The target is a DUF2059 domain-containing protein from an unclassified Sneathiella, and the sequence may cover just one domain of it.

Target sequence: MAYFKHALLGVGLIFFVGSGAVHGAESTAKIEAIDELLRVTRLADNLKTVTSDSVRFYLDKSFSSKPNIPEEVKEKSYGIVMETFNENLPGLTVPIVELYEQTFTLEEIQELTTFYKSPLGQKLVRETPVIVQKSMMIGNQWGQKIAAIAMERIRKELASKGYDI

Starting nanobody, numbered sequentially along the chain: QVQLQESGGGLVQAGSSLRLACAATGSTINIYIMGWYRQAPGKQRGMVAIIRITGKAEYADSVKGRFTISRDNAKNTVYLQMNSLKPEDTATYYCHALKLQWSEPNPGDSNYWGQGTQVTVSS

Folding the sequences together gives this model.
């Protein structure tokens, strides 16, 4: 089904669309339970890693056009961005808790926490980032092959119509 | 570590208004889910209102339409405006702060309470 194509964009995060009843949405007990679940899945560590890699990529690109920047200044710049990220983290962490609160019942949160604390759950937490990373590499390699095939088919189609690409 | 101090309680007649304030020190409230809870004699402490970091407010059914929670990050203070007070609103009112821990490398205490302020509504 095409509906699940974007459901797995988060590293180590599984989103469920559920219809469970929500009791007492005005209580902080559910928020605390979600907080524990998110800690057990190490979602914050995964998000920080993805952010750090993205920041380094874009700053490295920015610095490559300015060859006389000392390495010390580059490292300080990376530090400033990561400090800013950490100082503003509630702007991210709170909406994620609210998303879980809207999506799952308290009982479902507790069941997920129990699973992720199990040996299999912890293996999943540890291994999923590597699996996702390698899956993206496989998909990129496959996508490059498909793009090459598609471009040749386009070239032939356009050539048959008198266009040269 | 955040410290919370409530004020604004007192004795009022039914139908009156009061405004409670919860002044925070030691940390900024913009990283906490803030709330008001109350406990009447012989009853368990219950939620009255919660205000999220985003400013979204939630209320117990018994106070909807009469009470309003708000926050002023510049003054580091949370308020509870209580209108159309009823004898049933008589309780000790407590300020509460909840800090999310899931992004912290070394989680500490997540729940902080004030010492409470008495609200008494006479008929």
């Amino acid at each position: 089904m095409a509906y699940f194509k974007h459901a797995l964009l988060g590293v180590g995060l599984i989103f469920f669309v559920g219809s469970g009843a929500v009791h007492g949405a005005e209580s902080t007990a559910k928020i605390e339970a979600i907080d524990e679940l998110l800690r057990v899945t190490r979602l914050a560590d995964n998000l920080k890693t993805v952010t750090s890699d993205s920041v380094r990529f874009y700053l490295d690109k920015s610095f490559s056009s300015k060859p006389n920047i000392p390495e010390e200044v580059k490292e300080k710049s990376y530090g400033i961005v990561m400090e800013t990220f950490n100082e503003n983290l509630p702007g991210l962490t709170v909406p994620i808790v609210e998303l879980y609160e809207q999506t799952f019942t308290l009982e479902e949160i507790q069941e997920l926490t129990t699973f992720y604390k199990s040996p299999l759950g912890q293996k999943l937490v540890r291994e999923t980032p590597v699996i996702v990373q390698k899956s993206m590499m496989i998909g990129n390699q496959w996508g490059q092959k498909i793009a090459a095939i598609a471009m040749e088919r386009i070239r032939k189609e356009l050539a048959s119509k008198g266009y040269d690409i | 570590q955040v410290q919370l101090q409530e004020s604004g309680g007192g004795l009022v007649q039914a139908g009156s208004s009061l405004r409670l304030a919860c002044a925070a020190t030691g940390s900024t409230i913009n990283i906490y889910i803030m709330g008001w809870y109350r406990q009447a004699p012989g009853k368990q402490r219950g939620m009255v209102a919660i205000i999220r970091i985003t400013g979204k407010a939630e209320y117990a059914d018994s106070v909807k339409g009469r009470f309003t929670i708000s926050r002023d990050n510049a003054k580091n203070t949370v308020y509870l405006q209580m209108n159309s007070l009823k004898p049933e609103d008589t309780a000790t009112y407590y300020c509460h702060a909840l800090k999310l821990q899931w992004s912290e490398p070394n989680p500490g205490d997540s729940n902080y309470w004030g010492q409470g302020t008495q609200v008494t509504v006479s008929s």

All the structures and binding effects described here are predicted by computation, and none has been measured.

How would I to V at binder position 31 change the interaction with the target? It likely wouldn't change it, according to the prediction. In the starting design, our first baseline, this CDR1 isoleucine rests against target P90. Valine is one carbon shorter and makes no lasting contact, which suggests that the touch on P90 contributes little. The baseline stays.

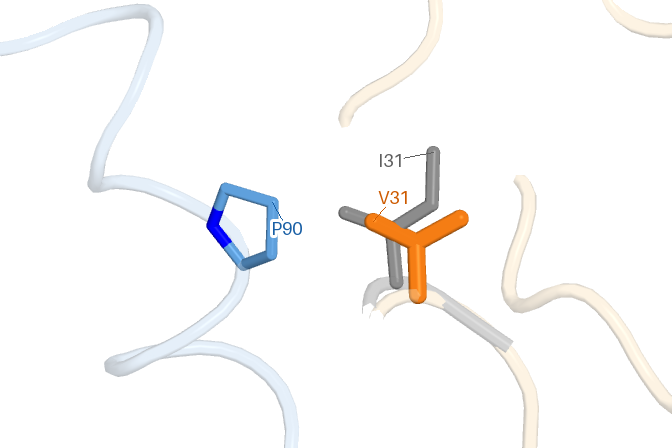
I to V at binder position 31 beside target P90, with the old side chain in gray, the new one in orange and the target in blue. Each close-up shows one of several predicted models, with close polar atoms joined by dashes; only those that persist from model to model count as bonds in the text.

How would you describe the impact of Y to I at position 59 on binding? Negligible, the prediction says. Binder Y59, in CDR2, only grazes target E26, and isoleucine has no regular partner on the target. The ring and hydroxyl seem dispensable this far out on the rim, and the mutation is not kept.

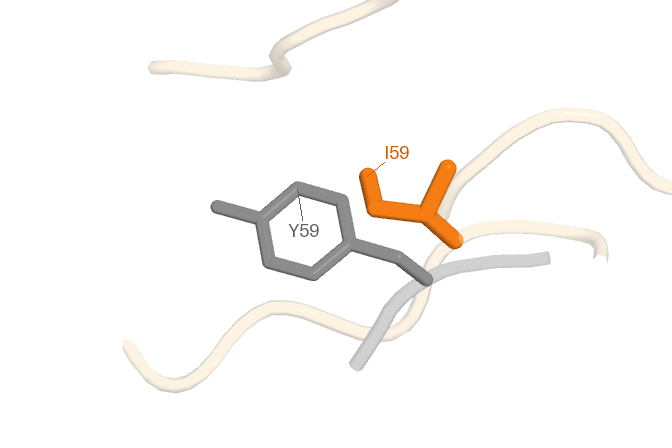
Y to I at binder position 59, with no target residue near enough to draw.

Does I to E at position 31 raise binding? It doesn't; predicted binding is flat. Like valine, glutamate gives up the contact with target P90 and finds no other. With both a smaller side chain and a charged one tolerated, this binder position probably lies exposed enough for water to surround a charge. The baseline keeps its isoleucine.

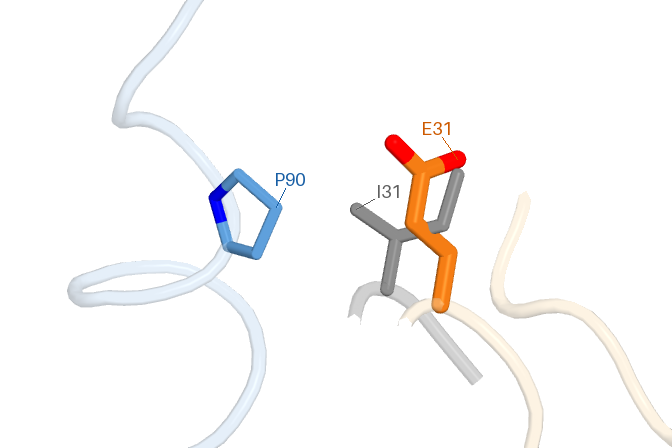
I to E at binder position 31, shown with target P90.

After T to P at position 54, does the binder hold the target more or less tightly? Apparently neither; modelled binding looks unchanged. Binder T54 in CDR2 brushes target E98, and proline loses that faint contact. In CDR3, binder L100 picks up target T93 while binder L98 lets go of target T28. The loop seems to accept proline's rigid backbone without profiting from it, so threonine stays.

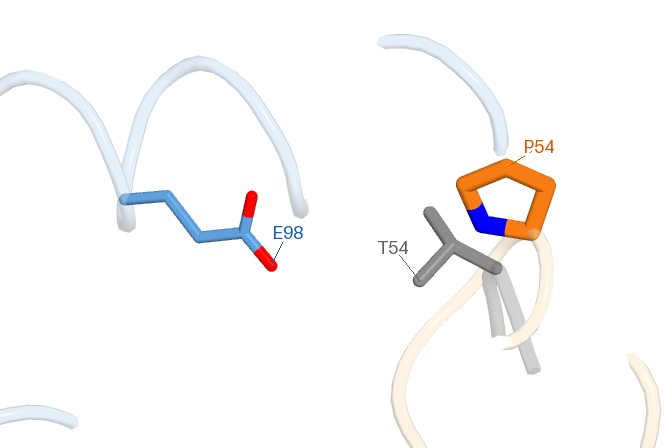
T to P at binder position 54, shown with target E98.

Gain, loss or no change from W to L at position 102? A large predicted loss. Binder W102, in CDR3, nestles among target D35, L38, R39, L43, A44, L47, T93 and I96. Its backbone hydrogen-bonds to D35, and its side chain to the backbone of T93. With leucine, the binder cannot be placed reliably on the target, so there are no new contacts to read. Leucine is hydrophobic too, but it probably fills too little of this pocket, and its side chain cannot donate a hydrogen bond. Tryptophan stays.

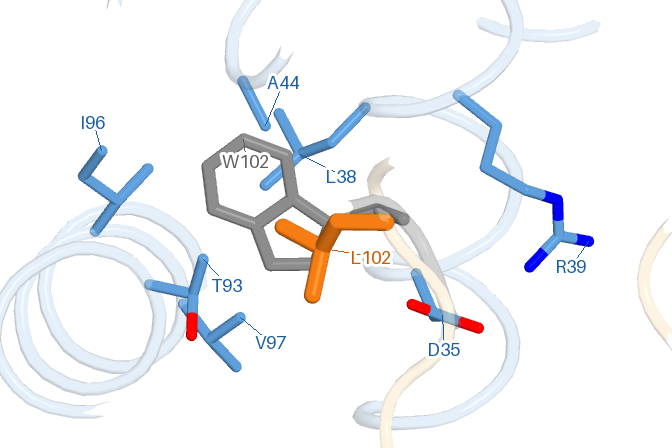
W to L at binder position 102, among target D35, L38, R39, A44, T93, I96 and V97.

What would L to R at position 98 do to the interaction? It is predicted to weaken it. Binder L98, in CDR3, lies against T28, I31 and E32 on a target helix. Arginine might look like a partner for E32, but the variant yields no trustworthy bound arrangement. A plausible reason is that a long, charged side chain is a poor cover for the nonpolar surface around target I31. The baseline is unchanged.

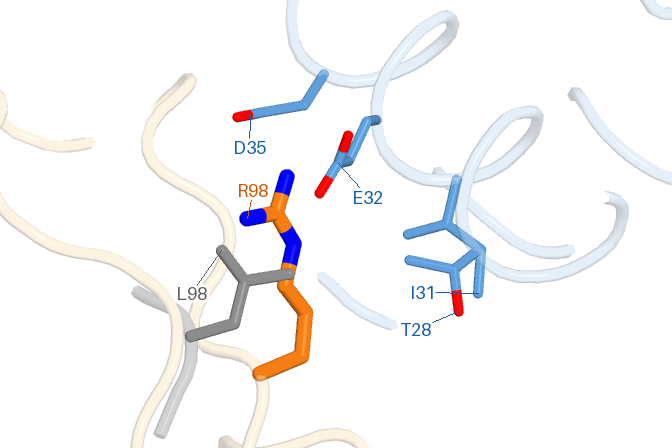
L to R at binder position 98, beside target T28, I31, E32 and D35.

What impact does S to G at position 110 have on binding? A positive one, the prediction says. Binder S110 in CDR3 only skims target E32, and glycine makes no lasting contact. Binder W102 adds a contact with target V97, while binder N111 loses its hydrogen bond to E32. Glycine permits backbone angles that other residues resist, so it may let the loop settle more comfortably, though the contacts alone don't establish that. This design becomes the baseline.

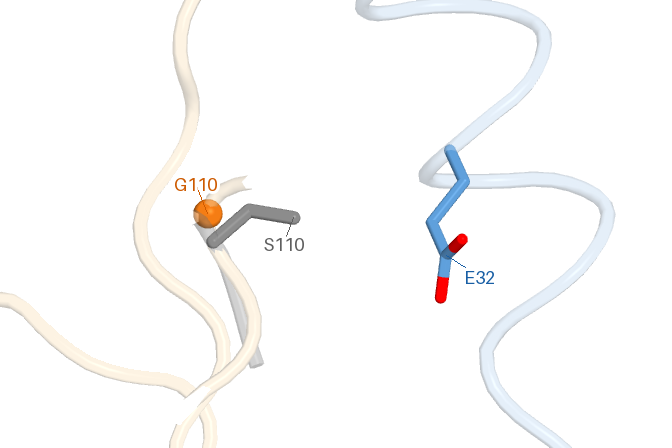
S to G at binder position 110, shown with target E32.

Does P to E at position 107 raise binding? It doesn't; it sharply lowers predicted binding. Binder P107 in CDR3 leans on target R39. Glutamate could in principle form a salt bridge with that arginine, yet no dependable complex emerges. Proline may be holding the loop in shape as well as offering R39 a surface to lie against, and a nearby opposite charge would replace neither role. Proline stays.

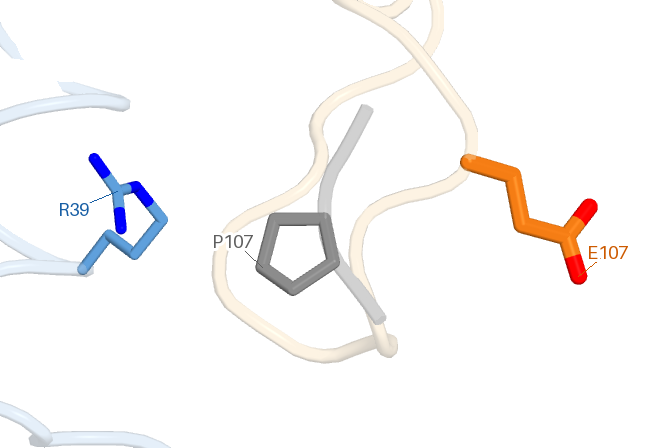
P to E at binder position 107 beside target R39, with the variant laid onto the earlier design's pose.

After R to K at position 52, is binding tighter or looser? Looser, the modelling indicates. Binder R52 in CDR2 forms a salt bridge with target E101, and lysine forms one too. However, binder E58 now sits close to E101, placing two negative charges together, and the backbone of binder S103 loses a hydrogen bond to target K48. Binder N111 does regain its bond to target E32. Arginine's broad charged tip may organize this acidic corner better than lysine's compact one, and the baseline retains it.

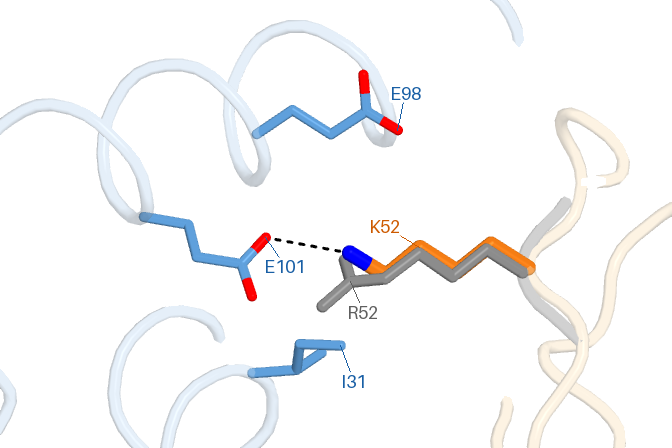
R to K at binder position 52, with target I31, E98 and E101.

Gain, loss or no change from I to S at position 29? A predicted gain. Neither side chain at this CDR1 position keeps in touch with the target, but the neighbors shift. Binder N30 now meets target P90, and binder Y32 settles against target I31 and V94. Meanwhile binder L98 loses target T28, and binder W102 loses target V97. The benefit seems indirect: a small polar residue may allow CDR1 to lie closer to the target's helices. Serine joins G110 in the new baseline.

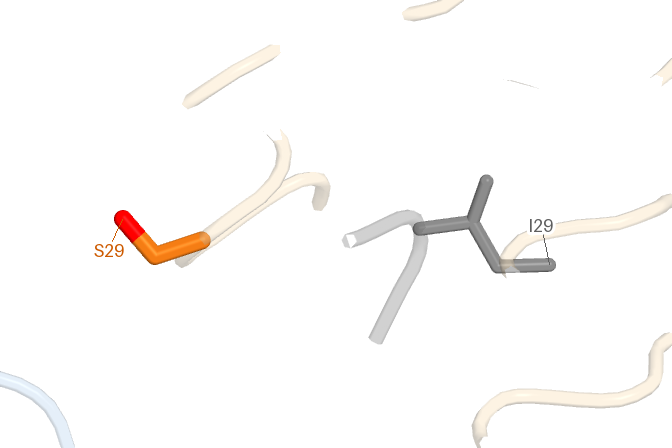
I to S at binder position 29, with the old binder laid onto the new pose and no target residue near enough to draw.

How would S to L at position 103 change the interaction? It is expected to strengthen it. Binder S103, just after the CDR3 tryptophan, touches target L89, and leucine reaches both L89 and P90. Binder W102 gains a hydrogen bond to target T93. Binder Y32 trades its hydrogen bond and packing with target E98 for contact with V97, and binder N30 leaves P90. Leucine probably suits this spot because it covers a hydrophobic patch better than a small hydroxyl can. It is carried into the baseline with S29 and G110.

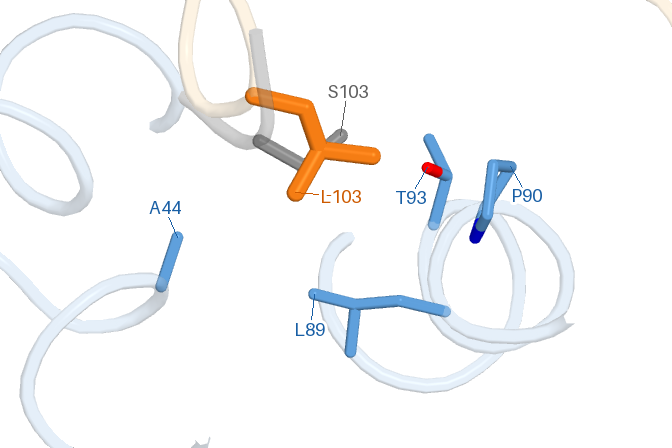
S to L at binder position 103, with target A44, L89, P90 and T93.

How would you describe the impact of N to H at position 111? Negligible, as far as predicted binding goes. In the current baseline, binder N111 in CDR3 hydrogen-bonds to target E32. Histidine preserves the bond and adds packing against the same residue, while binder D109 is no longer close to E32's like charge. These changes look helpful but bring no evident benefit, so asparagine stays.

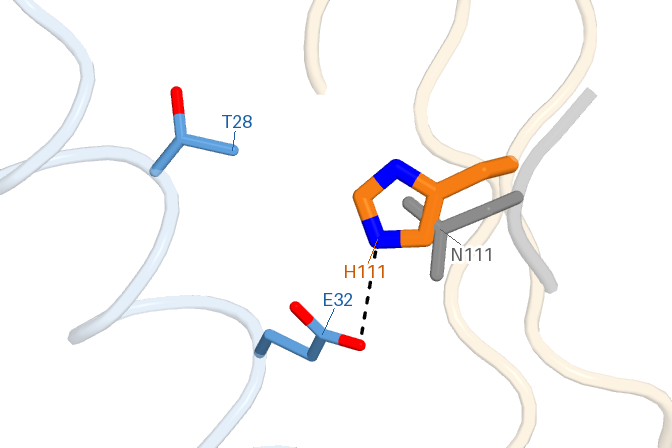
N to H at binder position 111, beside target T28 and E32.

Does W to R at position 102 raise binding? It doesn't; predicted binding falls steeply. Arginine forms a salt bridge with target D35, hydrogen-bonds to its backbone and still touches L38 and A44. But it abandons the tryptophan's contacts with target L43, T93 and I96, including the hydrogen bond to T93. Binder L103 also loses target P90, and binder N30 its bond to T93, among other shifts in CDR1 and CDR2. Taken with the leucine result, this suggests that the pocket needs a broad ring, for which neither hydrophobicity nor length is a substitute. The baseline stands.

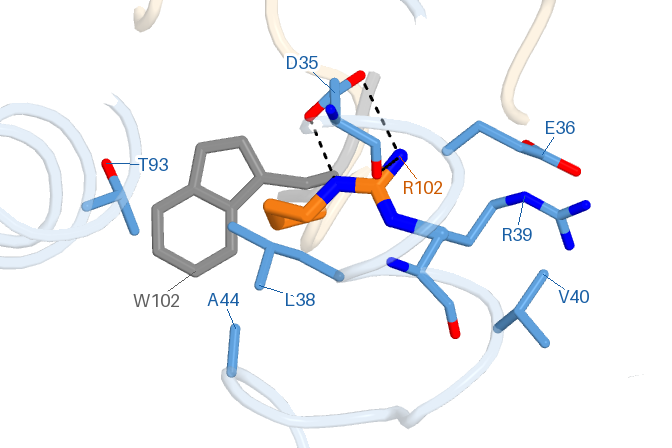
W to R at binder position 102, among target D35, E36, L38, R39, V40, A44 and T93.

After I to Y at position 50, does the binder grip the target more or less firmly? Much less firmly, by the prediction. Binder I50 in CDR2 makes only light contact with target S27 and T28, and tyrosine presses against both. Hydrogen bonds from binder E58 to target S27 and from binder W102 to target T93 disappear. Binder Y32 swaps target V97 for a bond to E98, and binder L100 gains target T93 and V97. The bulky ring may be wedging the binder out of its preferred seat despite the added contacts. Isoleucine stays.

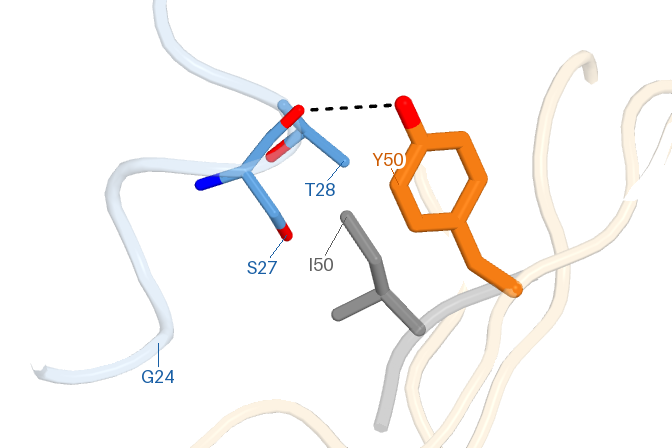
I to Y at binder position 50, with target G24, S27 and T28.

Gain, loss or no change from I to M at position 33? No change is predicted. Binder I33 in CDR1 sits against target T28 and I31, whereas the more flexible methionine only brushes them. Binder D109 also ends up farther from target E32. Either the looser fit matters little or the eased repulsion offsets it, and the mutation is left out.

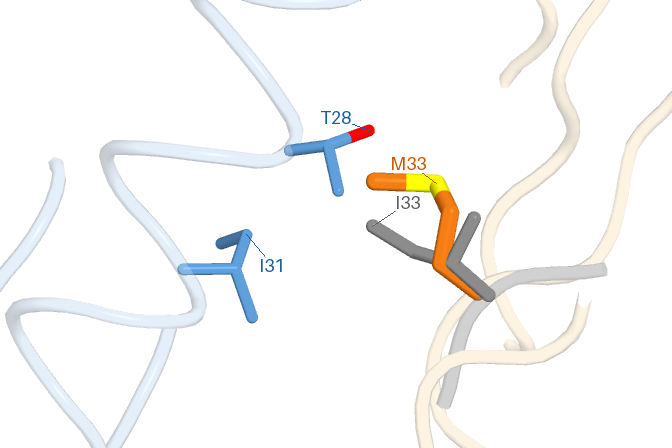
I to M at binder position 33, beside target T28 and I31.

How would E to Y at position 58 change the interaction? The prediction is that it wouldn't, to any appreciable degree. Binder E58 in CDR2 hydrogen-bonds to target S27. Tyrosine keeps a bond there and spreads over target H23, G24 and S27. The binder's framework residue M47 moves from target G24 to A21, binder R52 gains target I31, and binder D109 draws away from target E32. H23 and G24 belong to a loop, which may be too mobile to reward the extra coverage. The baseline remains as it was.

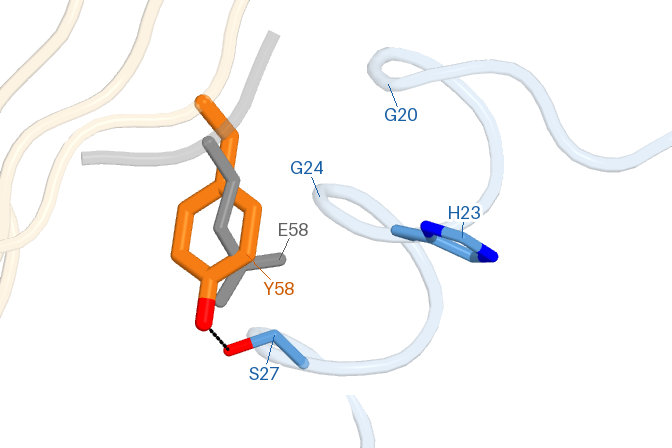
E to Y at binder position 58, with target G20, H23, G24 and S27.

The best design overall carries three mutations: I to S at position 29, S to L at position 103 and S to G at position 110. It is predicted to bind far better than the starting nanobody, with moderate confidence in its modelled interface.

Its sequence is: QVQLQESGGGLVQAGSSLRLACAATGSTSNIYIMGWYRQAPGKQRGMVAIIRITGKAEYADSVKGRFTISRDNAKNTVYLQMNSLKPEDTATYYCHALKLQWLEPNPGDGNYWGQGTQVTVSS

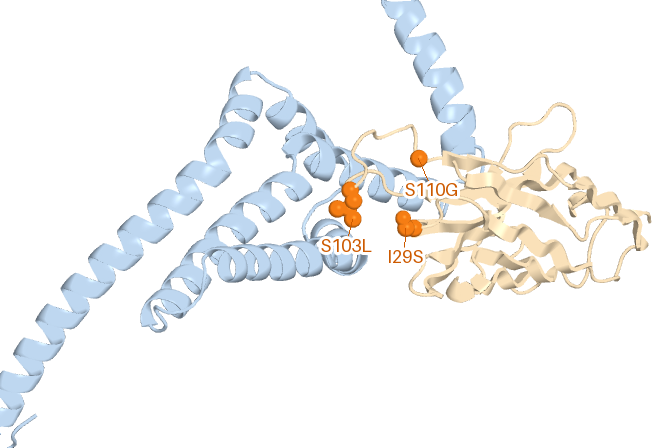
The whole final complex, with the target in pale blue, the binder in pale orange and the side chains that differ from the start as orange spheres.

What does this target want from a binder? The predictions favor, above all, a tryptophan at binder position 102, filling the pocket lined by target L38, L43, A44, T93 and I96 while the loop's backbone hydrogen-bonds to target D35. Around it they favor leucine at 103 over target L89 and P90, leucine at 98 against target I31 and E32, and proline at 107 against target R39. In CDR2 they prefer arginine to lysine at 52, opposite target E101, and isoleucine to a bulky ring at 50. Serine at 29 and glycine at 110 appear to help through loop shape, with serine bringing binder Y32 onto target I31 and V94.

Binder positions 31, 33, 54, 58, 59 and 111 tolerate the replacements tried, without a predicted gain. The predictions argue against shrinking the tryptophan, crowding target S27 and T28 from position 50, and trading the packing at 98, 102 or 107 for a charge, even when an opposite charge lies close by on the target.